Design review of a nanobody against grass expansin

The site on this expansin, from the grass family (Poaceae), mixes aromatic and aliphatic side chains with polar groups and a charged arginine. The chemical problem for a binder is to cover the greasy parts without leaving polar groups stranded away from water. No binding was measured: every structure and effect here is a computed prediction.

Target sequence: MAWYGTSTAALSTALYDVGASCGQCYEIACDAARAADARWCRAATVTVTATNLCPPNPALPASGGGWCNPPRAHFDMAQPAWGQIGASYEAGIIPVLYQRVPCSPWRQGGVRFTVRGSNYFELVLVSNVGGSGSVASAWVKGTATDRTPMSRNWGANWQSFVGLAGQALTFGVTSTGGQTIVFTNVAPPNWEFGMSFISNLQFTR

Starting nanobody sequence: QVQLQESGGGLVQAGGSLRLSCAVSGITVSTSDMYWYRQAPGKQRELVAIIMDDGILAYADSAKGRFTISRDNTKNTVYLQMDNLKPEDTAVYYCNADRKKDEYWGQGTQVTVSS

Folding the sequences together gives this model.
């Protein structure tokens, strides 16, 4: 299952915000006014989900292959998404205009939780997030624990260091749009590391 | 037999750096979740850093931004680079391998950070 399909982009460091941007949706257009050749631009837009970091390459200058080096704002777009706004791969890169947009039209079903980890370590991927598309904070609760704040590991992965084995898991999630949803017992007590659980609740912002 | 041998500890002034090593035999580091823990006198053992078998890293809040876990699969060795050390980092540091069914510990290496 491709949660985000082919309309995705890796973000440069300047845009990725140490993972806080993961899951966000951007509407992108080629900026024909800044393009070296306006014929490189299609007159269309594309909406992409930010999925990962485009890593810097300090061995190359930002003007010559180090396109994702700080402080440059750059979208490394999947080819099908790039082709919607760019007319020729000969251009290599194109200047773009972009803005944040709500993710809700691009999500189906509820927020998804994928639980990884080991003894006393949980790494939870929070994905398929509508509205703002990204998570500002989260907590986890087992049936035998209090609420335990989680911290961001990387991207949409949230970590905790609490014993949760054998317990149904509840997650409280606050989106960057300011909405909080409690996903009560979304993982049943027989969950195992590596499993994914789709909820029946979804963010509108 | 599985053996985890820590080295690289010692005495260092605050603000300094140390690199700990965990040489592993009997199991492969790239197929195990590898941990660094520490234990200060009179305190519970606490997790410091993790490198999972697929390469994902995790750090306790006290270590984040200052410590870096890594591995060298050709030497079957896990490292903990510790920068900007503080007196609160004084502890015995332990390497741990967790394979879900089996857990292995090293003997520990002392790190002492003077003020």
């Amino acid at each position: 299952m491709a949660w985000y399909g082919t309309s995705t982009a890796a973000l440069s460091t300047a845009l990725y915000d140490v993972g806080a941007s993961c899951g966000q949706c951007y509407e992108i257009a080629c900026d024909a006014a800044r393009a070296a050749d306006a014929r490189w631009c299609r007159a269309a837009t594309v909406t992409v989900t930010a999925t990962n970091l485009c890593p810097p390459n300090p061995a190359l200058p930002a003007s010559g292959g180090g396109w994702c080096n700080p402080p440059r704002a750059h979208f490394d777009m999947a080819q099908p998404a790039w082709g919607q706004i760019g007319a020729s791969y000969e251009a290599g890169i194109i200047p773009v205009l972009y803005q944040r947009v709500p993710c809700s039209p691009w999500r189906q079903g509820g927020v998804r939780f994928t639980v990884r980890g080991s003894n006393y370590f949980e790494l939870v991927l929070v994905s398929n997030v509508g509205g703002s598309g990204s998570v500002a904070s989260a907590w986890v609760k087992g049936t035998a624990t209090d609420r335990t704040p989680m911290s961001r590991n990387w991207g949409a992965n949230w970590q905790s260091f609490v014993g949760l084995a054998g317990q149904a898991l509840t997650f409280g999630v606050t989106s960057t749009g300011g909405q909080t949803i409690v996903f009560t017992n979304v993982a049943p007590p027989n969950w195992e590391f590596g499993m994914s659980f789709i909820s029946n609740l979804q963010f509108t912002r | 037999q599985v053996q985890l041998q820590e080295s690289g500890g010692g005495l260092v002034q605050a603000g300094g750096s140390l690199r700990l090593s965990c040489a592993v035999s009997g199991i492969t580091v790239s197929t195990s979740d590898m941990y660094w823990y520490r234990q200060a006198p009179g305190k519970q053992r606490e997790l410091v850093a993790i490198i999972m078998d697929d390469g994902i890293l995790a750090y306790a809040d006290s270590a984040k931004g200052r410590f870096t876990i890594s591995r060298d699969n050709t030497k079957n060795t896990v490292y903990l680079q510790m920068d900007n050390l503080k007196p609160e980092d004084t502890a015995v540091y332990y390497c741990n391998a967790d394979r879900k069914k089996d857990e292995y510990w090293g003997q520990g290496t002392q790190v002492t950070v003077s003020s």

Numbering is sequential along each chain, with no antibody scheme applied. The starting design, which served as the first lead, met the target mainly through CDR2. Its Ile50, Met52 and Ala58 lay against target Phe121, Ile56 rested on target Leu123, and Asp54 formed a salt bridge with target Arg116.

Round 1. Carrying tyrosine 35 to glycine and leucine 57 to histidine, the binder formed a stronger predicted interaction than the starting design. In CDR1, Gly35 gave up the tyrosine's hydrogen bond to target Ser118. In CDR2, His57 kept the backbone hydrogen bond to target Asn153. The binder's Leu47 reached target Phe121 and its Met52 reached target Arg116, while its Tyr59 and Lys64 lost hydrogen bonds. Neither edit could be credited alone, and both passed into the current lead.

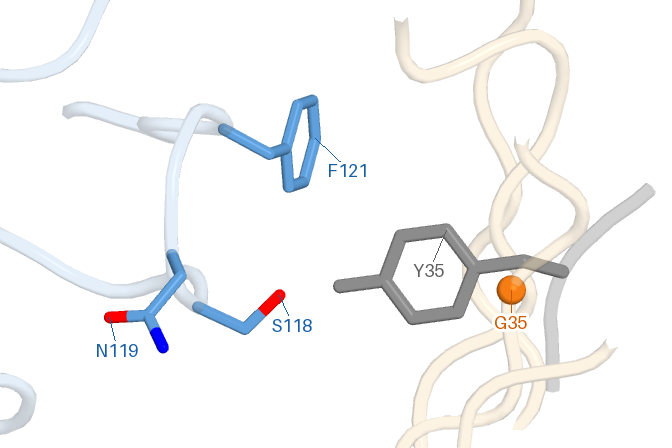
Tyrosine 35 to glycine near target Ser118, Asn119 and Phe121, with the old side chain in gray, the new in orange and target residues in blue. Only one of the repeated predictions is pictured each time, with dashes for its possible hydrogen bonds; the text counts only contacts that most of the models share.

Round 2. Were the binder to take on isoleucine 50 to proline, predicted binding would be about unchanged. This CDR2 position still met target Phe121 and now also touched target Phe161, while the binder's Met52 came away from target Arg116. The compact, nonpolar ring apparently stood in for isoleucine, but the current lead was kept.

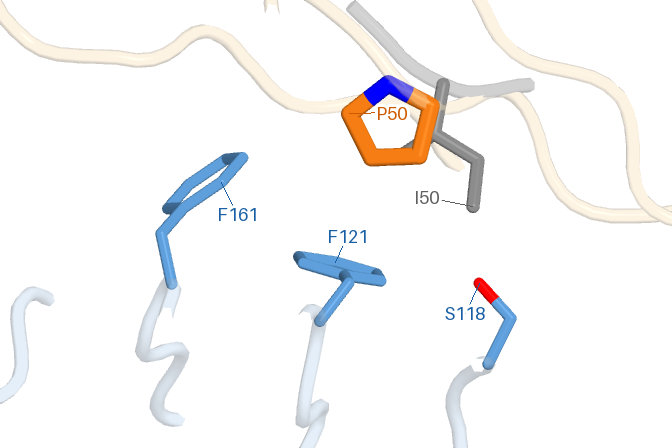
Isoleucine 50 to proline, with target Ser118, Phe121 and Phe161.

Round 3. Introducing methionine 52 to aspartate sharply lowered the predicted affinity. This CDR2 methionine had lain across target Arg116, Gly117 and Phe121, whereas the variant could not be placed reliably on the target. Even with an arginine nearby, a short, charged side chain was probably a poor substitute for that nonpolar cover.

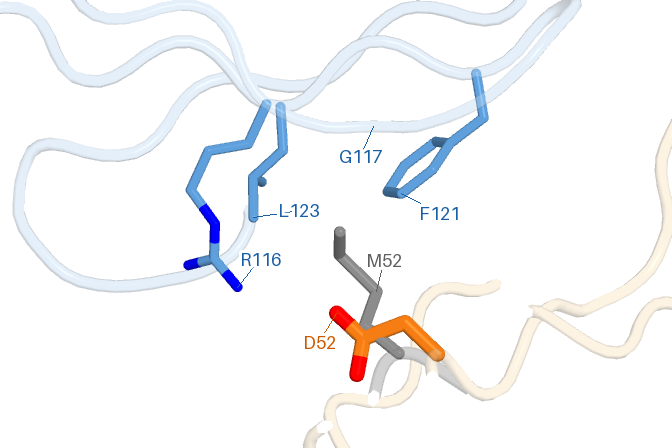
Methionine 52 to aspartate, with target Arg116, Gly117, Phe121 and Leu123.

Round 4. Under tyrosine 59 to leucine, the computed affinity moved upward. Both residues at this CDR2 position only grazed target Gln159 and Phe161, but the adjacent framework Ala60 gained contact with target Phe161. The smaller side chain may have let this stretch settle closer to the ring. Leu59 joined the current lead.

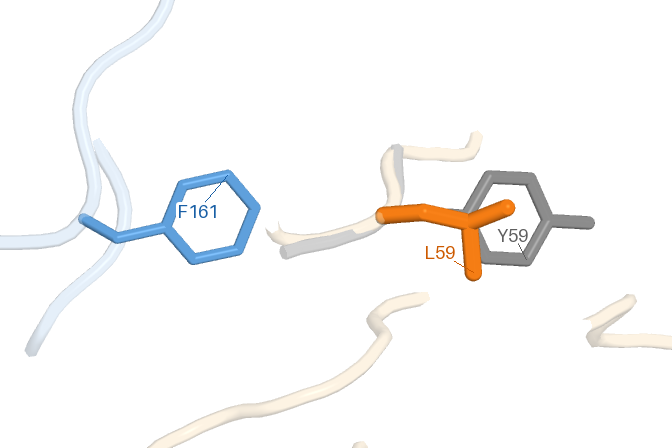
Tyrosine 59 to leucine, with target Phe161.

Round 5. Next to the current lead, the isoleucine 50 to glutamate variant was predicted to bind far worse. Isoleucine had pressed against target Phe121, and with glutamate no dependable binding arrangement emerged. Burying a carboxylate against a phenyl ring would strip its water and offer little in return, which likely explained the loss.

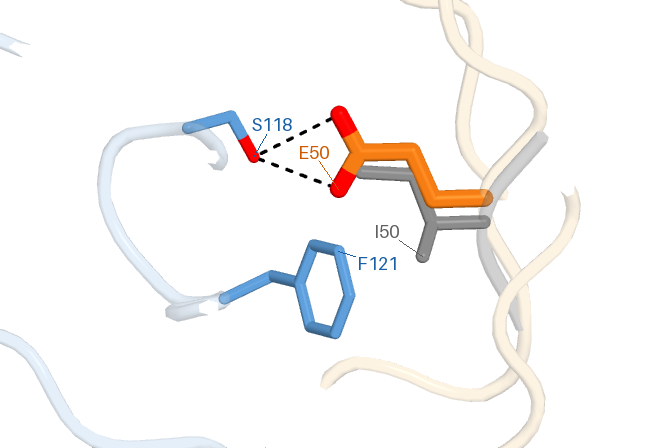
Isoleucine 50 to glutamate, with target Ser118 and Phe121.

Round 6. Isoleucine 50 to leucine sent predicted binding far below that of the current lead. Leucine still touched target Phe121, but the binder's Met52 lost that ring and its Ala58 lost target Phe161. The two isomers differ only in where they branch, so shape seemed to matter here as well as hydrophobicity.

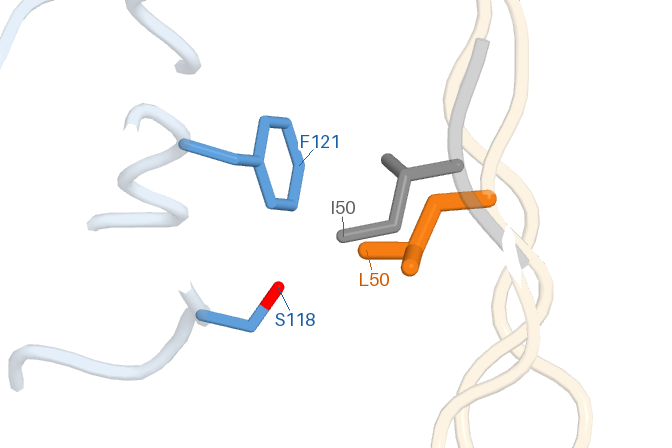
Isoleucine 50 to leucine, with target Ser118 and Phe121.

Round 7. Carrying isoleucine 50 to histidine and glutamate 103 to arginine, the binder formed a weaker modelled interaction than the current lead. His50 stayed on target Phe121 and added a hydrogen bond to target Ser118. In CDR3, Arg103 lay against target Tyr120, where the glutamate had only skimmed target Asn119. The binder's framework lost Tyr37's hydrogen bond to the target Asn119 backbone, Leu47's contact with target Phe121 and Ala60's with target Phe161. Those losses may have outweighed the gains, though neither edit could be singled out.

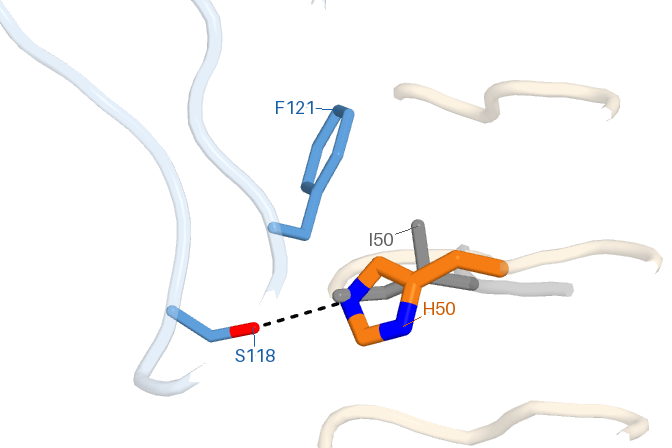
Isoleucine 50 to histidine, with target Ser118 and Phe121.

Round 8. Were the binder to take on isoleucine 56 to arginine, the expected result would be a loss of binding. This CDR2 residue had covered target Leu123, and its replacement brought a positive charge close to target Arg116. Repulsion and lost nonpolar contact were plausible causes. The binder's Asp98 also lost its hydrogen bond to target Ser118, although its Leu59 and Asp61 gained bonds to target Gln159 and Ser151.

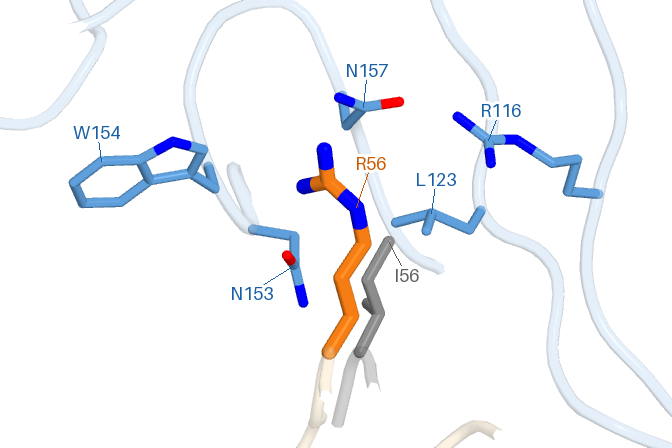
Isoleucine 56 to arginine, with target Arg116, Leu123, Asn153, Trp154 and Asn157.

Round 9. Introducing aspartate 98 to glutamate kept the predicted affinity about level. This CDR3 aspartate already hydrogen-bonded to target Ser118 and the backbone of target Asn119. Glutamate preserved those bonds, added another to Asn119 and fitted closely against both residues. Ordering a more flexible side chain may have offset the extra contact. The current lead retained aspartate.

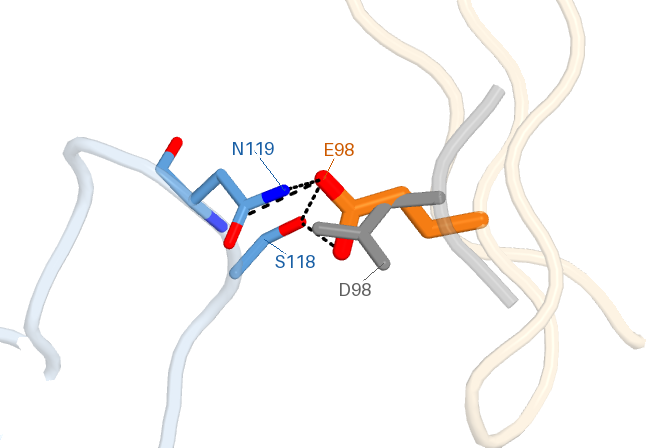
Aspartate 98 to glutamate, with target Ser118 and Asn119.

Round 10. Under glycine 35 to valine, the modelled affinity rose. Glycine had made no lasting contact, and valine only brushed target Ser118. Elsewhere, the binder's Asp53 gained a salt bridge to target Arg116 and its Lys100 a hydrogen bond to the target Gly117 backbone, while its Leu47 and Met52 left target Phe121. The benefit was probably indirect, with a small branched residue steadying nearby loops. Val35 entered the current lead.

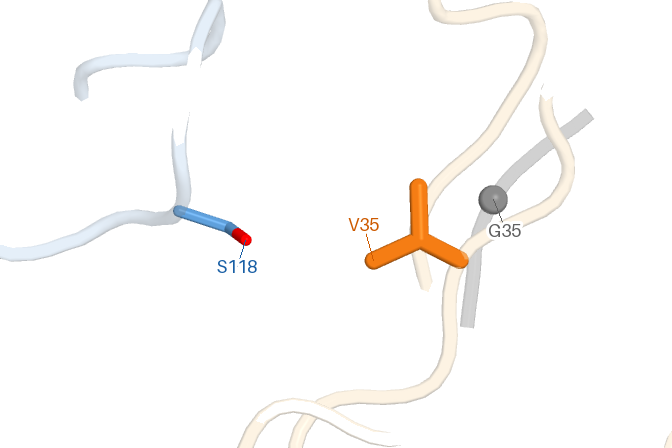
Glycine 35 to valine, with target Ser118.

Round 11. Next to the current lead, the methionine 52 to glutamine variant was predicted to bind much worse. Methionine had rested on target Arg116, whereas glutamine hydrogen-bonded to the target Gly117 backbone and touched target Phe121. Despite other new hydrogen bonds, the binder lost Asp53's salt bridge, Tyr37's bond to target Asn119 and Leu47's contact with target Tyr120. Together with the aspartate result, this suggested that position 52 preferred a nonpolar side chain.

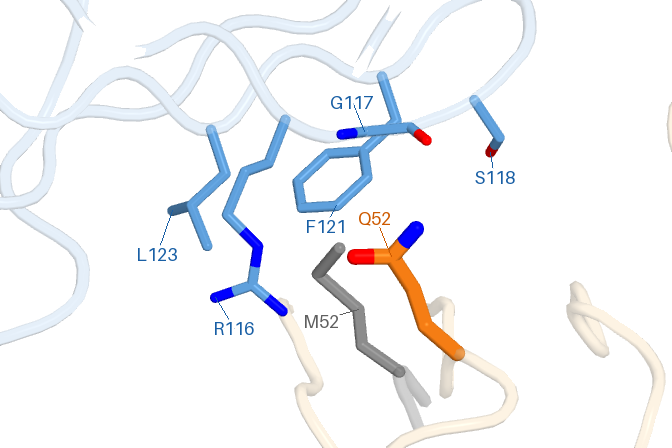
Methionine 52 to glutamine, with target Arg116, Gly117, Ser118, Phe121 and Leu123.

Round 12. Aspartate 33 to glutamate brought predicted binding down steeply. The CDR1 aspartate had only skirted target Gly117, while glutamate reached target Ser118 with a hydrogen bond. The binder's Tyr37 and Leu47 again lost target Asn119 and Tyr120, and its Met52 moved from target Arg116 to Phe121. The longer side chain may have pushed the binder into a less favorable position.

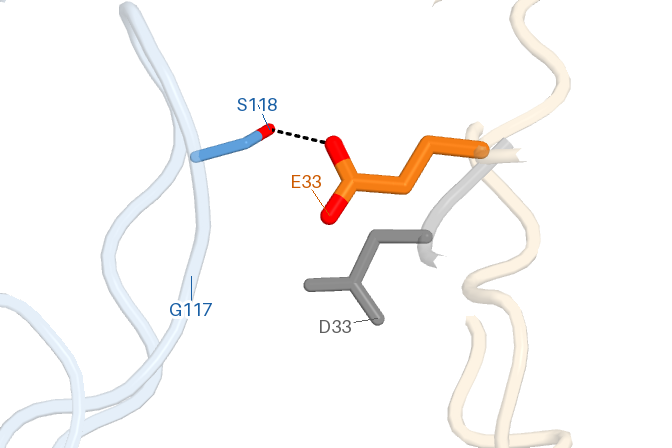
Aspartate 33 to glutamate, with target Gly117 and Ser118.

Round 13. Carrying aspartate 54 to leucine, the binder formed a predicted interaction that roughly matched that of the current lead. This CDR2 position lost its salt bridge to target Arg116 and found no replacement, and the binder's Ile56 slipped off target Leu123. The binder's Asp53 still paired with the arginine, perhaps making a second acid dispensable. The edit was not carried forward.

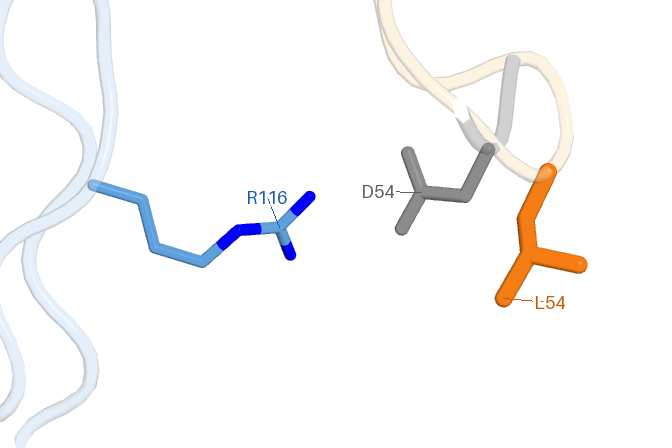
Aspartate 54 to leucine, with target Arg116.

Round 14. Were the binder to take on isoleucine 50 to alanine, a large loss of binding would be expected. Alanine still touched target Phe121, but the binder's Ala58 and Ala60 both lost target Phe161, and its Leu47 shifted from target Tyr120 to Phe121. A lone methyl group was probably too small to preserve the surrounding fit.

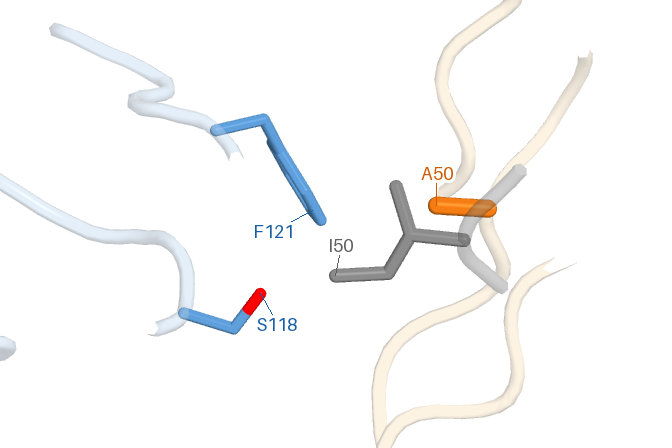
Isoleucine 50 to alanine, with target Ser118 and Phe121.

Round 15. Introducing valine 35 to tyrosine and isoleucine 50 to tryptophan greatly lowered the computed affinity. Valine had sat lightly by target Ser118 and isoleucine against target Phe121, but the variant yielded no trustworthy complex. Two large rings may have overcrowded the interface, though their separate effects were unresolved.

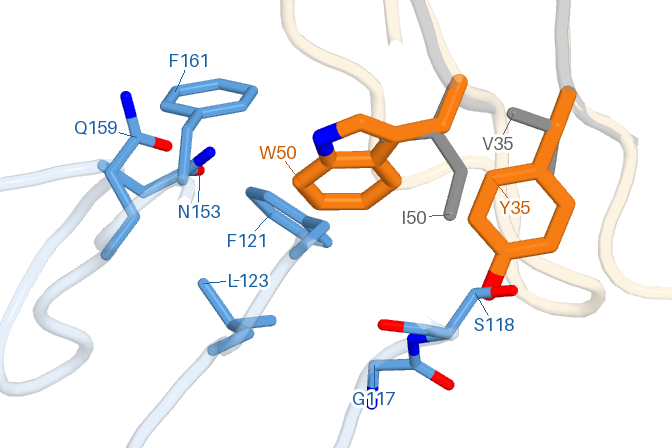
Valine 35 to tyrosine and isoleucine 50 to tryptophan, laid onto the earlier design's pose, with target Gly117, Ser118, Phe121, Leu123, Asn153, Gln159 and Phe161.

The best design overall came from round 10 and carried Val35, His57 and Leu59. It had a confidently modelled interface and was predicted to bind far better than the start.

Final nanobody sequence: QVQLQESGGGLVQAGGSLRLSCAVSGITVSTSDMVWYRQAPGKQRELVAIIMDDGIHALADSAKGRFTISRDNTKNTVYLQMDNLKPEDTAVYYCNADRKKDEYWGQGTQVTVSS

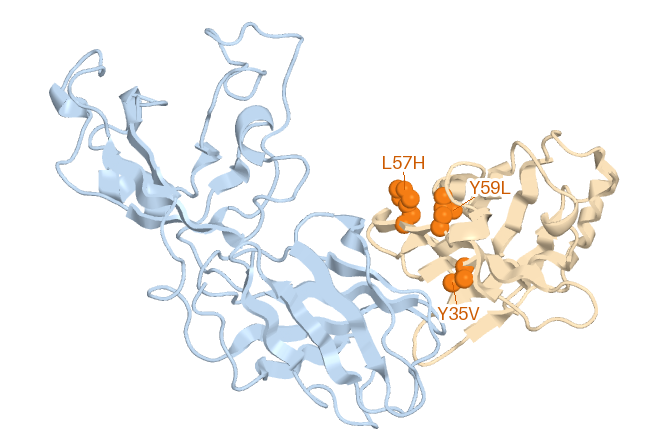
The final complex, with the target in pale blue, the binder in pale orange and side chains that differ from the start as orange spheres.

The predictions favored a closely fitted nonpolar surface over target Tyr120, Phe121 and Phe161, supplied by the binder's Leu47, Ile50, Ala58 and Ala60. Position 50 needed a compact nonpolar shape: proline matched isoleucine, whereas leucine, alanine and glutamate fell far short. Methionine suited binder position 52, against target Arg116, and isoleucine suited position 56, against target Leu123 and Trp154. Valine was preferred to glycine at binder position 35, and leucine to tyrosine at 59.

Around that core, the favored design paired acids with target Arg116, although the binder's Asp54 was replaceable with Asp53 present. Its Tyr37, His57 and Lys100 hydrogen-bonded to target Asn119, Asn153 and Gly117, respectively, and position 98 accepted either acid beside target Ser118.

The predictions argued against polar replacements at binder position 52, a positive charge at 56, a longer acid at 33 and large rings at 35 and 50 together. New hydrogen bonds appeared in several variants predicted to bind worse, so preserving the surrounding fit was the better guide.